# A nanobody against the helical face of a Bacillus holin

A lone tryptophan, two residues from the end of the chain, is the most distinctive feature of this site on a Bacillus holin. Beside it lies a helical surface rich in isoleucine, valine and glycine. Every structure and outcome here came from computation, and none was measured in an experiment.

Target sequence: MIEITVMIGIVVGLSQIGKTIGLQTKYVPLLNLTLGIMLGVLFLDGDTKANVFQGIIIGVLVQKIYKTWTY

Starting nanobody: QVQLQESGGGLVQAGDSLRLSCTTSGSTSGLLAVGWFRQAPGEEREFGASIFPGGVTNYADSVKGRFTISRDNAKNTVYLQMNSLKAEDTAVYYCAALYLTNPPGAEPETYWGQGTQVTVSS

Folding the sequences together gives this model.
């Protein structure tokens, strides 16, 4: 089982790669949410609905902290 | 309940290096990120560098290539290695730790250190 804090770190890292290759900053929130959901479905140990919900929470949390902690 | 202890600041000449240390005490459960922010006199606090779980690091453009953030998990310590220091790097450097205290749905909380003065003379 992967810790939620590690999953957040992965989403941050992948979103930074997206920015580096040219993704406009205005699309970063969508990327964070999408990656959070994907990691939740792929790596959390629950049923599909619970995993999607936790993935959404992860994406929202990353979005809340992203600008302050990655610029 | 989380406490941050900063060390390593001081007065140096341009071109010199310094290493700042930030030790977190208390529970490490829920730790999302540790970072360094800086505030020059008369300016707002600005982001310097951060490290996330899995070793993901981020840097402000003004320090990229000169500063390196790293973590020693055994010592609960995050380091900021500052090379090729310039007069414009003069500021108070704050360690900050970002926590999730209650999963899920908890708000992230930021805890700040006291700050350590870094002065770079020309």
């Amino acid at each position: 089982m992967i810790e939620i804090t590690v999953m957040i770190g992965i989403v941050v890292g992948l979103s930074q790669i997206g920015k580096t290759i040219g993704l406009q900053t205005k699309y970063v929130p969508l990327l964070n949410l999408t990656l959070g959901i994907m990691l939740g479905v792929l790596f959390l140990d629950g049923d599909t609905k619970a995993n999607v919900f936790q993935g959404i929470i992860i994406g929202v949390l990353v979005q809340k902290i992203y600008k302050t902690w990655t610029y | 309940q989380v406490q941050l202890q900063e060390s390593g600041g001081g007065l140096v000449q341009a071109g010199d290096s310094l290493r700042l240390s930030c030790t977190t005490s208390g529970s490490t459960s829920g730790l999302l990120a540790v970072g360094w922010f800086r505030q020059a006199p008369g300016e707002e606090r600005e982001f310097g560098a951060s490290i996330f779980p899995g070793g993901v690091t981020n840097y402000a453009d003004s320090v990229k290539g000169r500063f390196t953030i790293s973590r020693d998990n055994a010592k609960n310590t995050v380091y900021l290695q500052m090379n090729s220091l310039k007069a414009e790097d003069t500021a108070v450097y704050y360690c900050a730790a970002l926590y999730l205290t209650n999963p899920p749905g908890a708000e992230p909380e930021t805890y700040w250190g006291q700050g350590t003065q870094v002065t770079v003379s020309s």

Residues are numbered sequentially along each chain, without an antibody numbering scheme. The starting binder surrounded target W69 with A33, F37, F47, S50, F52, A96 and L98, while its CDR3 lay along target I57, L61, K64 and I65. Each variant was built on and compared with the parent, meaning the best design up to that point. All replacements were in the binder.

## Around the target tryptophan

F52->E/L98->I was predicted to be unfavorable for binding, and the starting design remained the parent. In CDR2, F52 had covered target G9, V12, I65 and W69, and in CDR3, L98 had touched I65 and W69. The variant could not be docked reliably, so its contacts were unknown. A charge on that nonpolar patch was a plausible liability, but the two replacements were not separated.

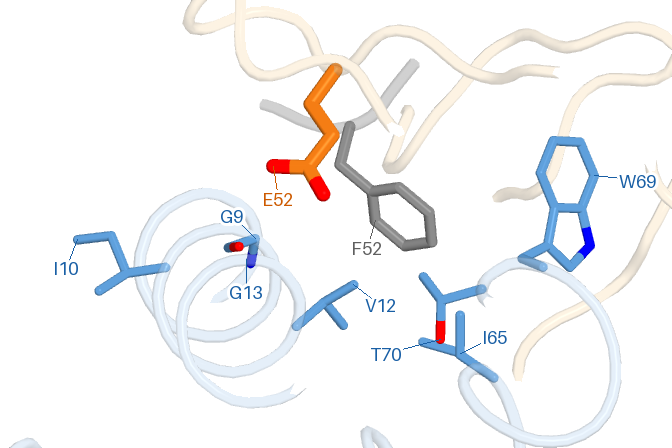
F52->E near target G9, V12, I65 and W69, with the old side chain gray, the new one orange and target residues blue. Here and below, any dashes link polar atoms that lie close in one sampled model; a bond that most other predictions lack is treated as absent in the text.

With L98->E/E107->D in place, predicted binding rose, and this variant became the parent. E98 kept the contacts with target I65 and W69 and added a hydrogen bond to W69, whose ring NH can donate to a carboxylate. The shorter D107 preserved the CDR3 salt bridge to target K64. Binder N58, A60 and D61 also picked up target Y71, so the gain could not be assigned to one contact.

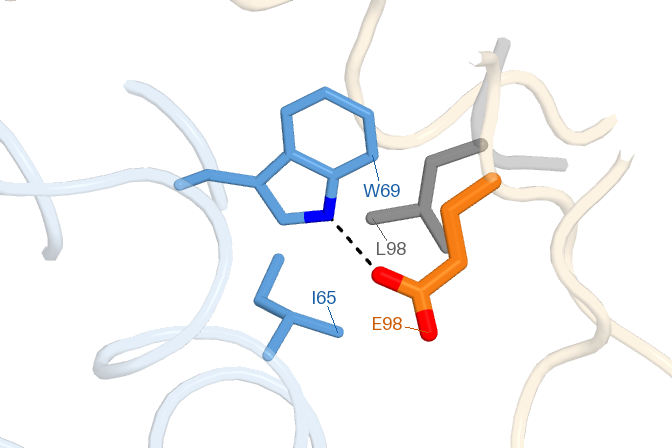
L98->E beside target I65 and W69.

The binder bearing A96->L underperformed the parent in the prediction and was dropped. Both side chains at this CDR3 position rested against target W69, but binder N58 lost its hydrogen bond to the Y71 backbone. The leucine reached nothing new, and its bulk may have disturbed the seating of the tryptophan.

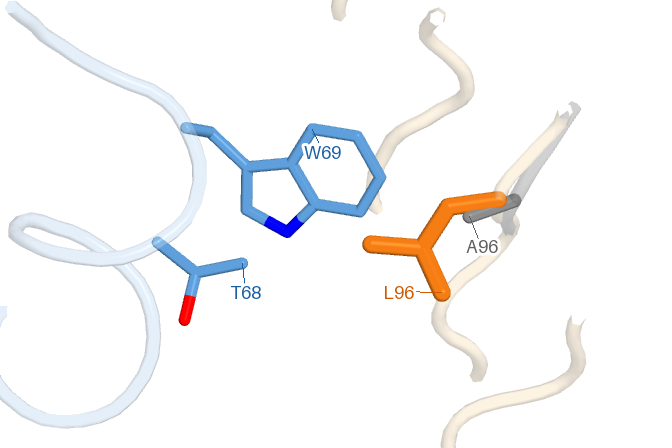
A96->L beside target T68 and W69.

Under E98->M/P104->L/D107->E, the modelled interface became weaker, so the parent stood. Methionine still lay against target I65 and W69 but gave up the hydrogen bond. L104 only grazed target F53 and I57, and E107 kept the bridge to K64. Losing the bond to W69 was a reasonable explanation, although two contacts with target Y71 also disappeared.

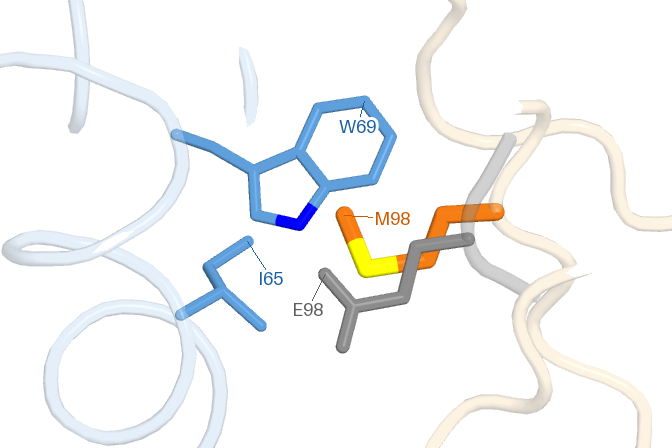
E98->M beside target I65 and W69.

## The loops along the helices

G30->R/P108->T was computed to favor binding, and both replacements were carried forward. In CDR1, arginine brushed target T5 just as glycine had. In CDR3, T108 kept contact with target K64 and I65 but left L61, while binder L32 regained T5. These small shifts did not explain the improvement.

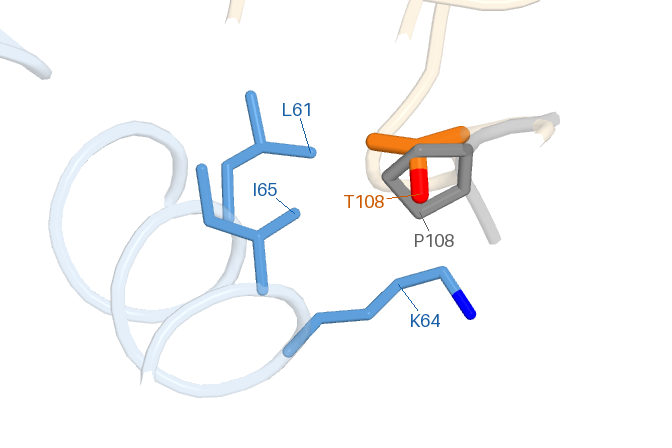
P108->T near target L61, K64 and I65.

With L31->P/F52->L, predicted binding fell, and neither replacement was kept. P31 lost a faint CDR1 contact with target T5. L52 touched target V12 and I65 but no longer reached W69 or T70, suggesting that leucine was a poor substitute for the broad ring. Binder R30 gained a salt bridge to target E3, while D107 lost its bridge to K64.

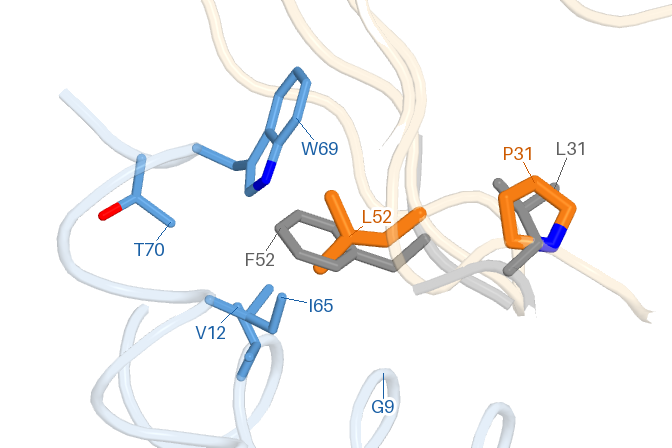
F52->L and L31->P, with target G9, V12, I65, W69 and T70.

The variant carrying L32->I/G54->N was predicted to perform far below the parent and was discarded. In CDR1, L32 had spanned target T5, I8 and I65, and isoleucine let go of T5. In CDR2, N54 hydrogen-bonded to the target G9 backbone, but neighboring P53 came away from T5 and V6. The new bond may have cost some of the fit along the first helix.

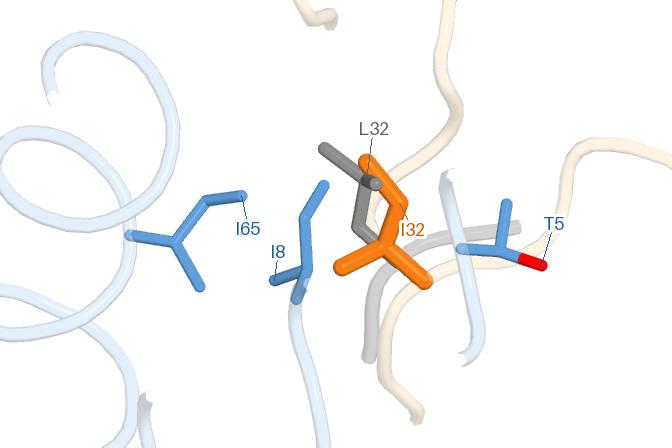
L32->I near target T5, I8 and I65.

Under L32->S/G54->S/A96->K, the computed interface became much weaker, and the parent was retained. Serine at 32 merely skimmed target T5 and I65, removing a nonpolar link between two helices. S54 bonded to the target G9 backbone and touched I10, while K96 put a long, charged side chain against W69. Any of the three could have contributed.

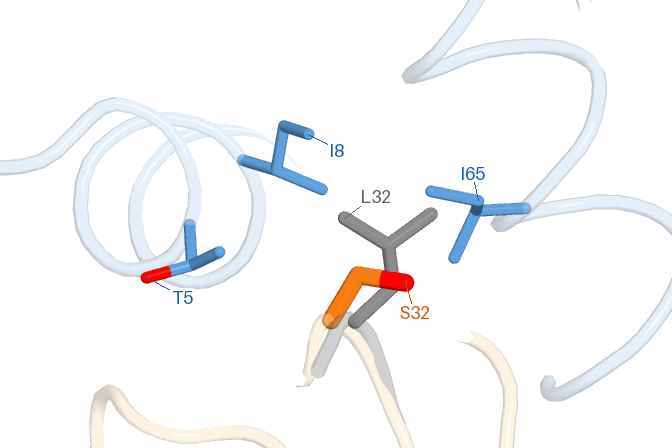
L32->S near target T5, I8 and I65.

S29->T/A97->L was unfavorable for predicted binding and was not adopted. Before and after, CDR1 position 29 made only glancing contact with target T5, as did CDR3 position 97 with W69. Binder N58 switched its hydrogen bond from target Y71 to Q16, and T108 left K64. The direct contacts offered no clear cause.

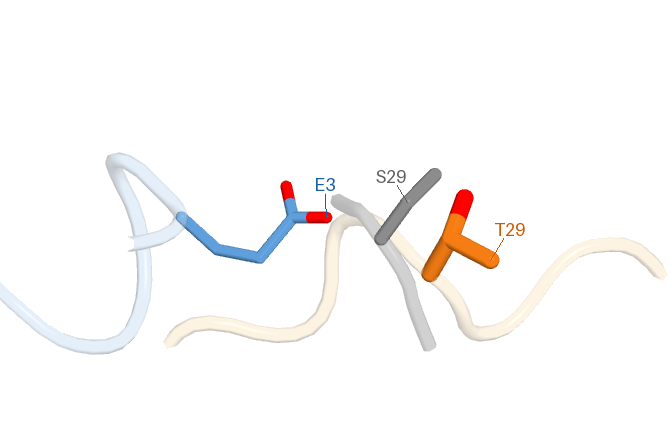
S29->T near target E3.

With F52->H/A97->N in place, predicted binding fell sharply, leaving the parent unchanged. The smaller, more polar histidine ring kept target V12 and W69 but lost T70, and N97 remained marginal to W69. Binder L32 also lost I8, and the salt bridge to K64 broke. Added polarity beside the tryptophan may have been costly, though neither replacement was tested alone.

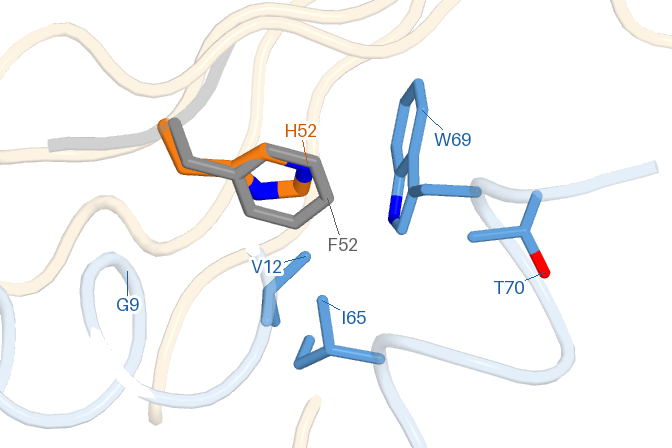
F52->H near target V12, I65, W69 and T70.

## The CDR3 tip and the first target helix

The binder bearing P103->F outperformed the parent in the model and took its place. Proline had made no lasting contact, whereas phenylalanine settled against target I4, Q54, I57, I58 and L61. Binder A106 also gained V60, L61 and a backbone hydrogen bond to K64. Covering this largely aliphatic patch with a ring apparently outweighed the loss of the D107 salt bridge.

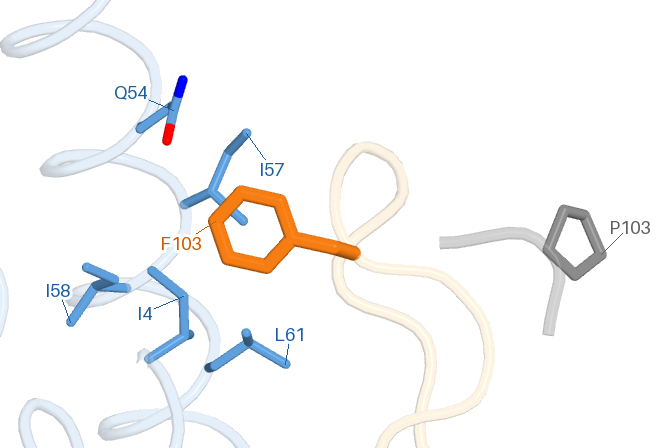
P103->F among target I4, Q54, I57, I58 and L61, with the old binder laid onto the new pose.

Under S29->K/V34->M/P53->A, the modelled interface became neither stronger nor weaker, and the parent was kept. In CDR1, K29 and M34 stayed at the fringes of target T5 and W69, respectively. In CDR2, alanine reproduced the proline's contacts with T5 and V6, suggesting that a small side chain sufficed there.

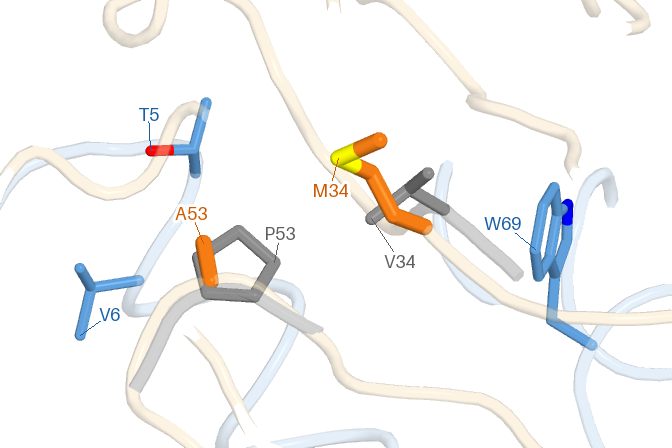
P53->A and V34->M, with target T5, V6 and W69.

L32->I, this time alone, was predicted to be unfavorable and was set aside. Isoleucine touched target T5 and I65 as leucine did in this parent, while binder A106 lost V60. The contacts explained little, but branching close to the backbone may have fitted less well between the helices.

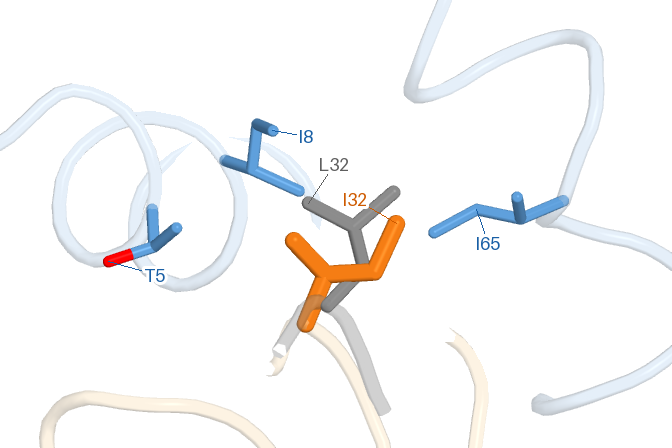
L32->I beside target T5, I8 and I65.

With V34->M/G54->A, predicted binding stayed about level, and the parent did not change. M34 remained peripheral to target W69, and A54 added only a light touch on V6. Neither appeared to cover much new surface.

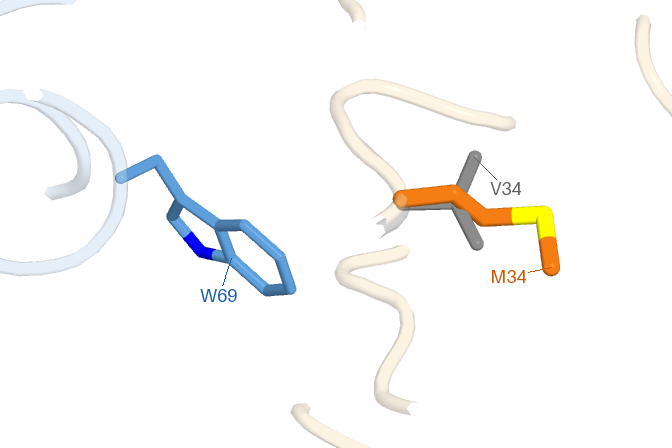
V34->M near target W69.

The variant with R30->M/A96->M/F103->L fell far short of the parent in the prediction and was abandoned. M30 made firmer contact with target T5, and M96 stayed on W69. L103 retained target I4 and I57 but surrendered Q54, I58 and L61. Both that shrunken footprint and the extra bulk at 96 were plausible causes.

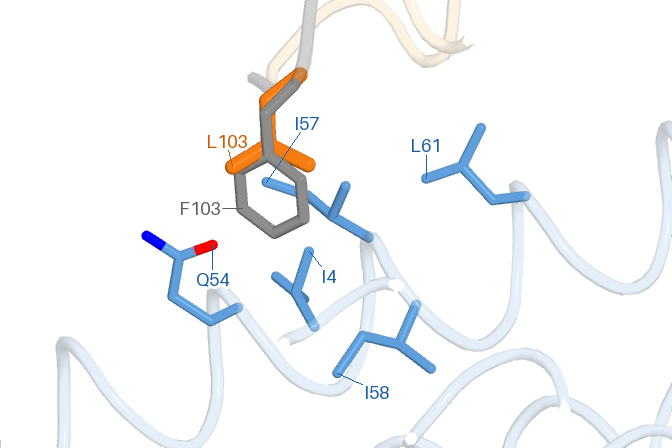
F103->L near target I4, Q54, I57, I58 and L61.

Under V34->M/P53->A/P104->Y, the computed interface became stronger, and this variant became the parent. P104 had only grazed target I57, while tyrosine lay against F53 and I57 and hydrogen-bonded to Q54, suiting a patch with both nonpolar and amide groups. M34 and A53 left their positions' contacts unchanged and had earlier been part of a neutral variant. That made Y104 the likeliest source of the gain, although it was not isolated.

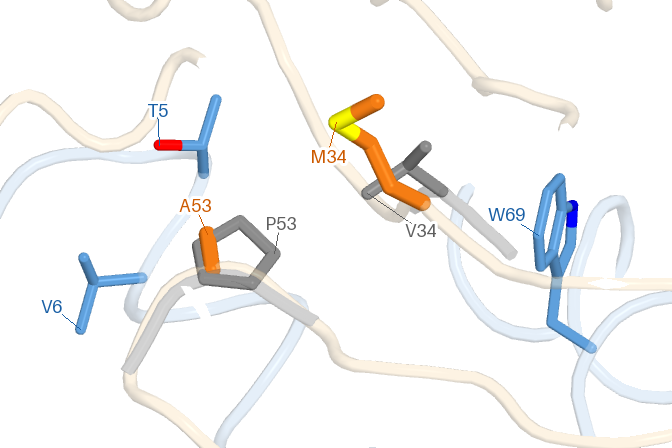
P53->A and V34->M near target T5, V6 and W69.

## CDR1 and CDR2 side chains

L32->F/Y59->R was computed to be unfavorable for binding and was not retained. Phenylalanine met the same target residues as leucine, T5, I8 and I65, and CDR2 R59 lost a slight contact with Y71. Binder F52 slipped off T70 and T108 off I65, perhaps because the larger ring displaced its neighbors.

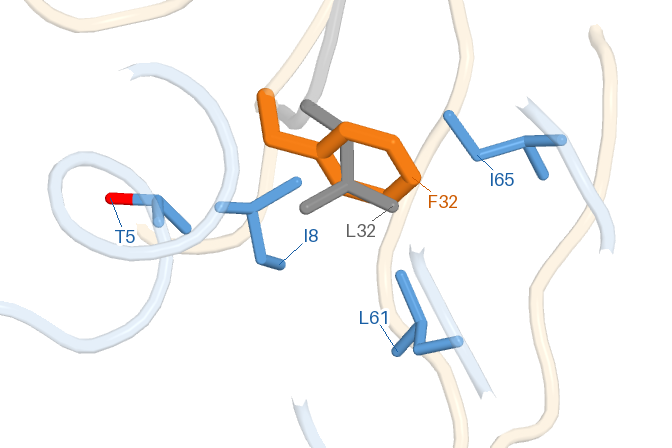
L32->F near target T5, I8, L61 and I65.

With F52->Y in place, predicted binding fell, and the parent stood. Tyrosine formed hydrogen bonds to target Q16 and T70 and to the backbone of W69 and T70. It gained I65 but stopped packing against G9 and T70, and binder N58 lost its own bond to Q16. The new bonds may not have repaid the cost of burying a hydroxyl and rearranging nearby contacts.

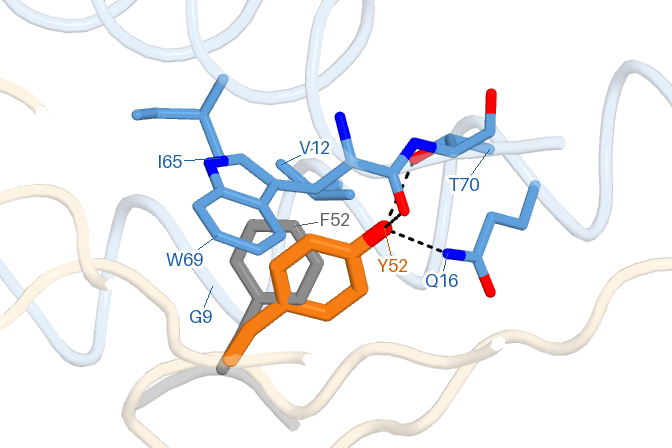
F52->Y near target G9, V12, Q16, I65, W69 and T70.

The binder bearing V56->E was predicted to underperform the parent and was dropped. This CDR2 valine had sat on target G13, whereas glutamate moved to G9 and hydrogen-bonded to the I10 backbone. A compact nonpolar group probably suited this glycine-rich helix face better than a charge.

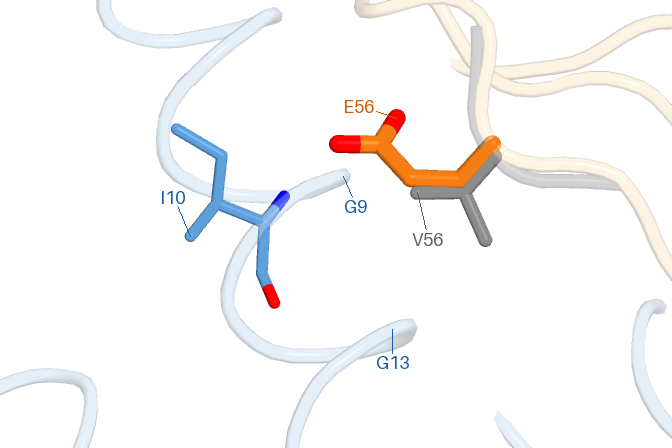
V56->E near target G9, I10 and G13.

## What the target wants from a binder

The best design carried G30->R/V34->M/P53->A/L98->E/P103->F/P104->Y/E107->D/P108->T. It had a confidently modelled interface and was predicted to bind far better than the start.

Final nanobody: QVQLQESGGGLVQAGDSLRLSCTTSGSTSRLLAMGWFRQAPGEEREFGASIFAGGVTNYADSVKGRFTISRDNAKNTVYLQMNSLKAEDTAVYYCAAEYLTNFYGADTETYWGQGTQVTVSS

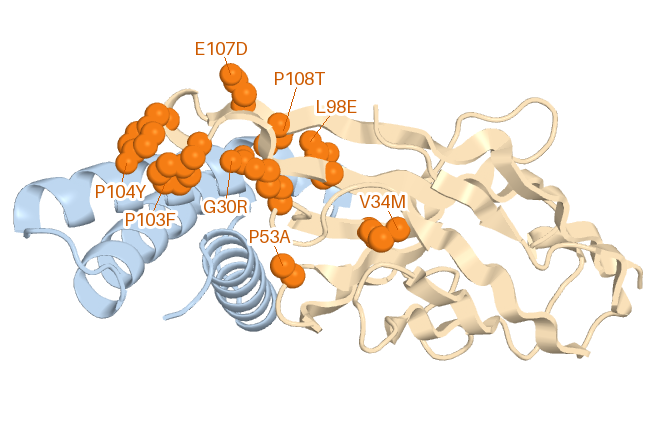
The whole final complex, with the target pale blue, the binder pale orange and side chains that differ from the start as orange spheres.

The predictions favored a close enclosure of target W69 by binder A33, F37, F47, S50 and F52, with a small alanine at 96 and a hydrogen-bonding glutamate at 98. At the CDR3 tip they favored aromatic side chains: F103 on the aliphatic patch of target I4, I57, I58 and L61, and probably Y104 against F53, Q54 and I57. Along the first helix they favored leucine at 32, phenylalanine at 52 and valine at 56, with alanine tolerated at 53.

The predictions argued against enlarging position 96, reshaping L32, exchanging F52 even for tyrosine, or placing a negative charge at 56. The salt bridge to target K64 appeared dispensable, and every variant that added a hydrogen bond to the backbone of target G9 or I10 fared worse. Covering more nonpolar surface while preserving the fit around W69 was the course the predictions best supported.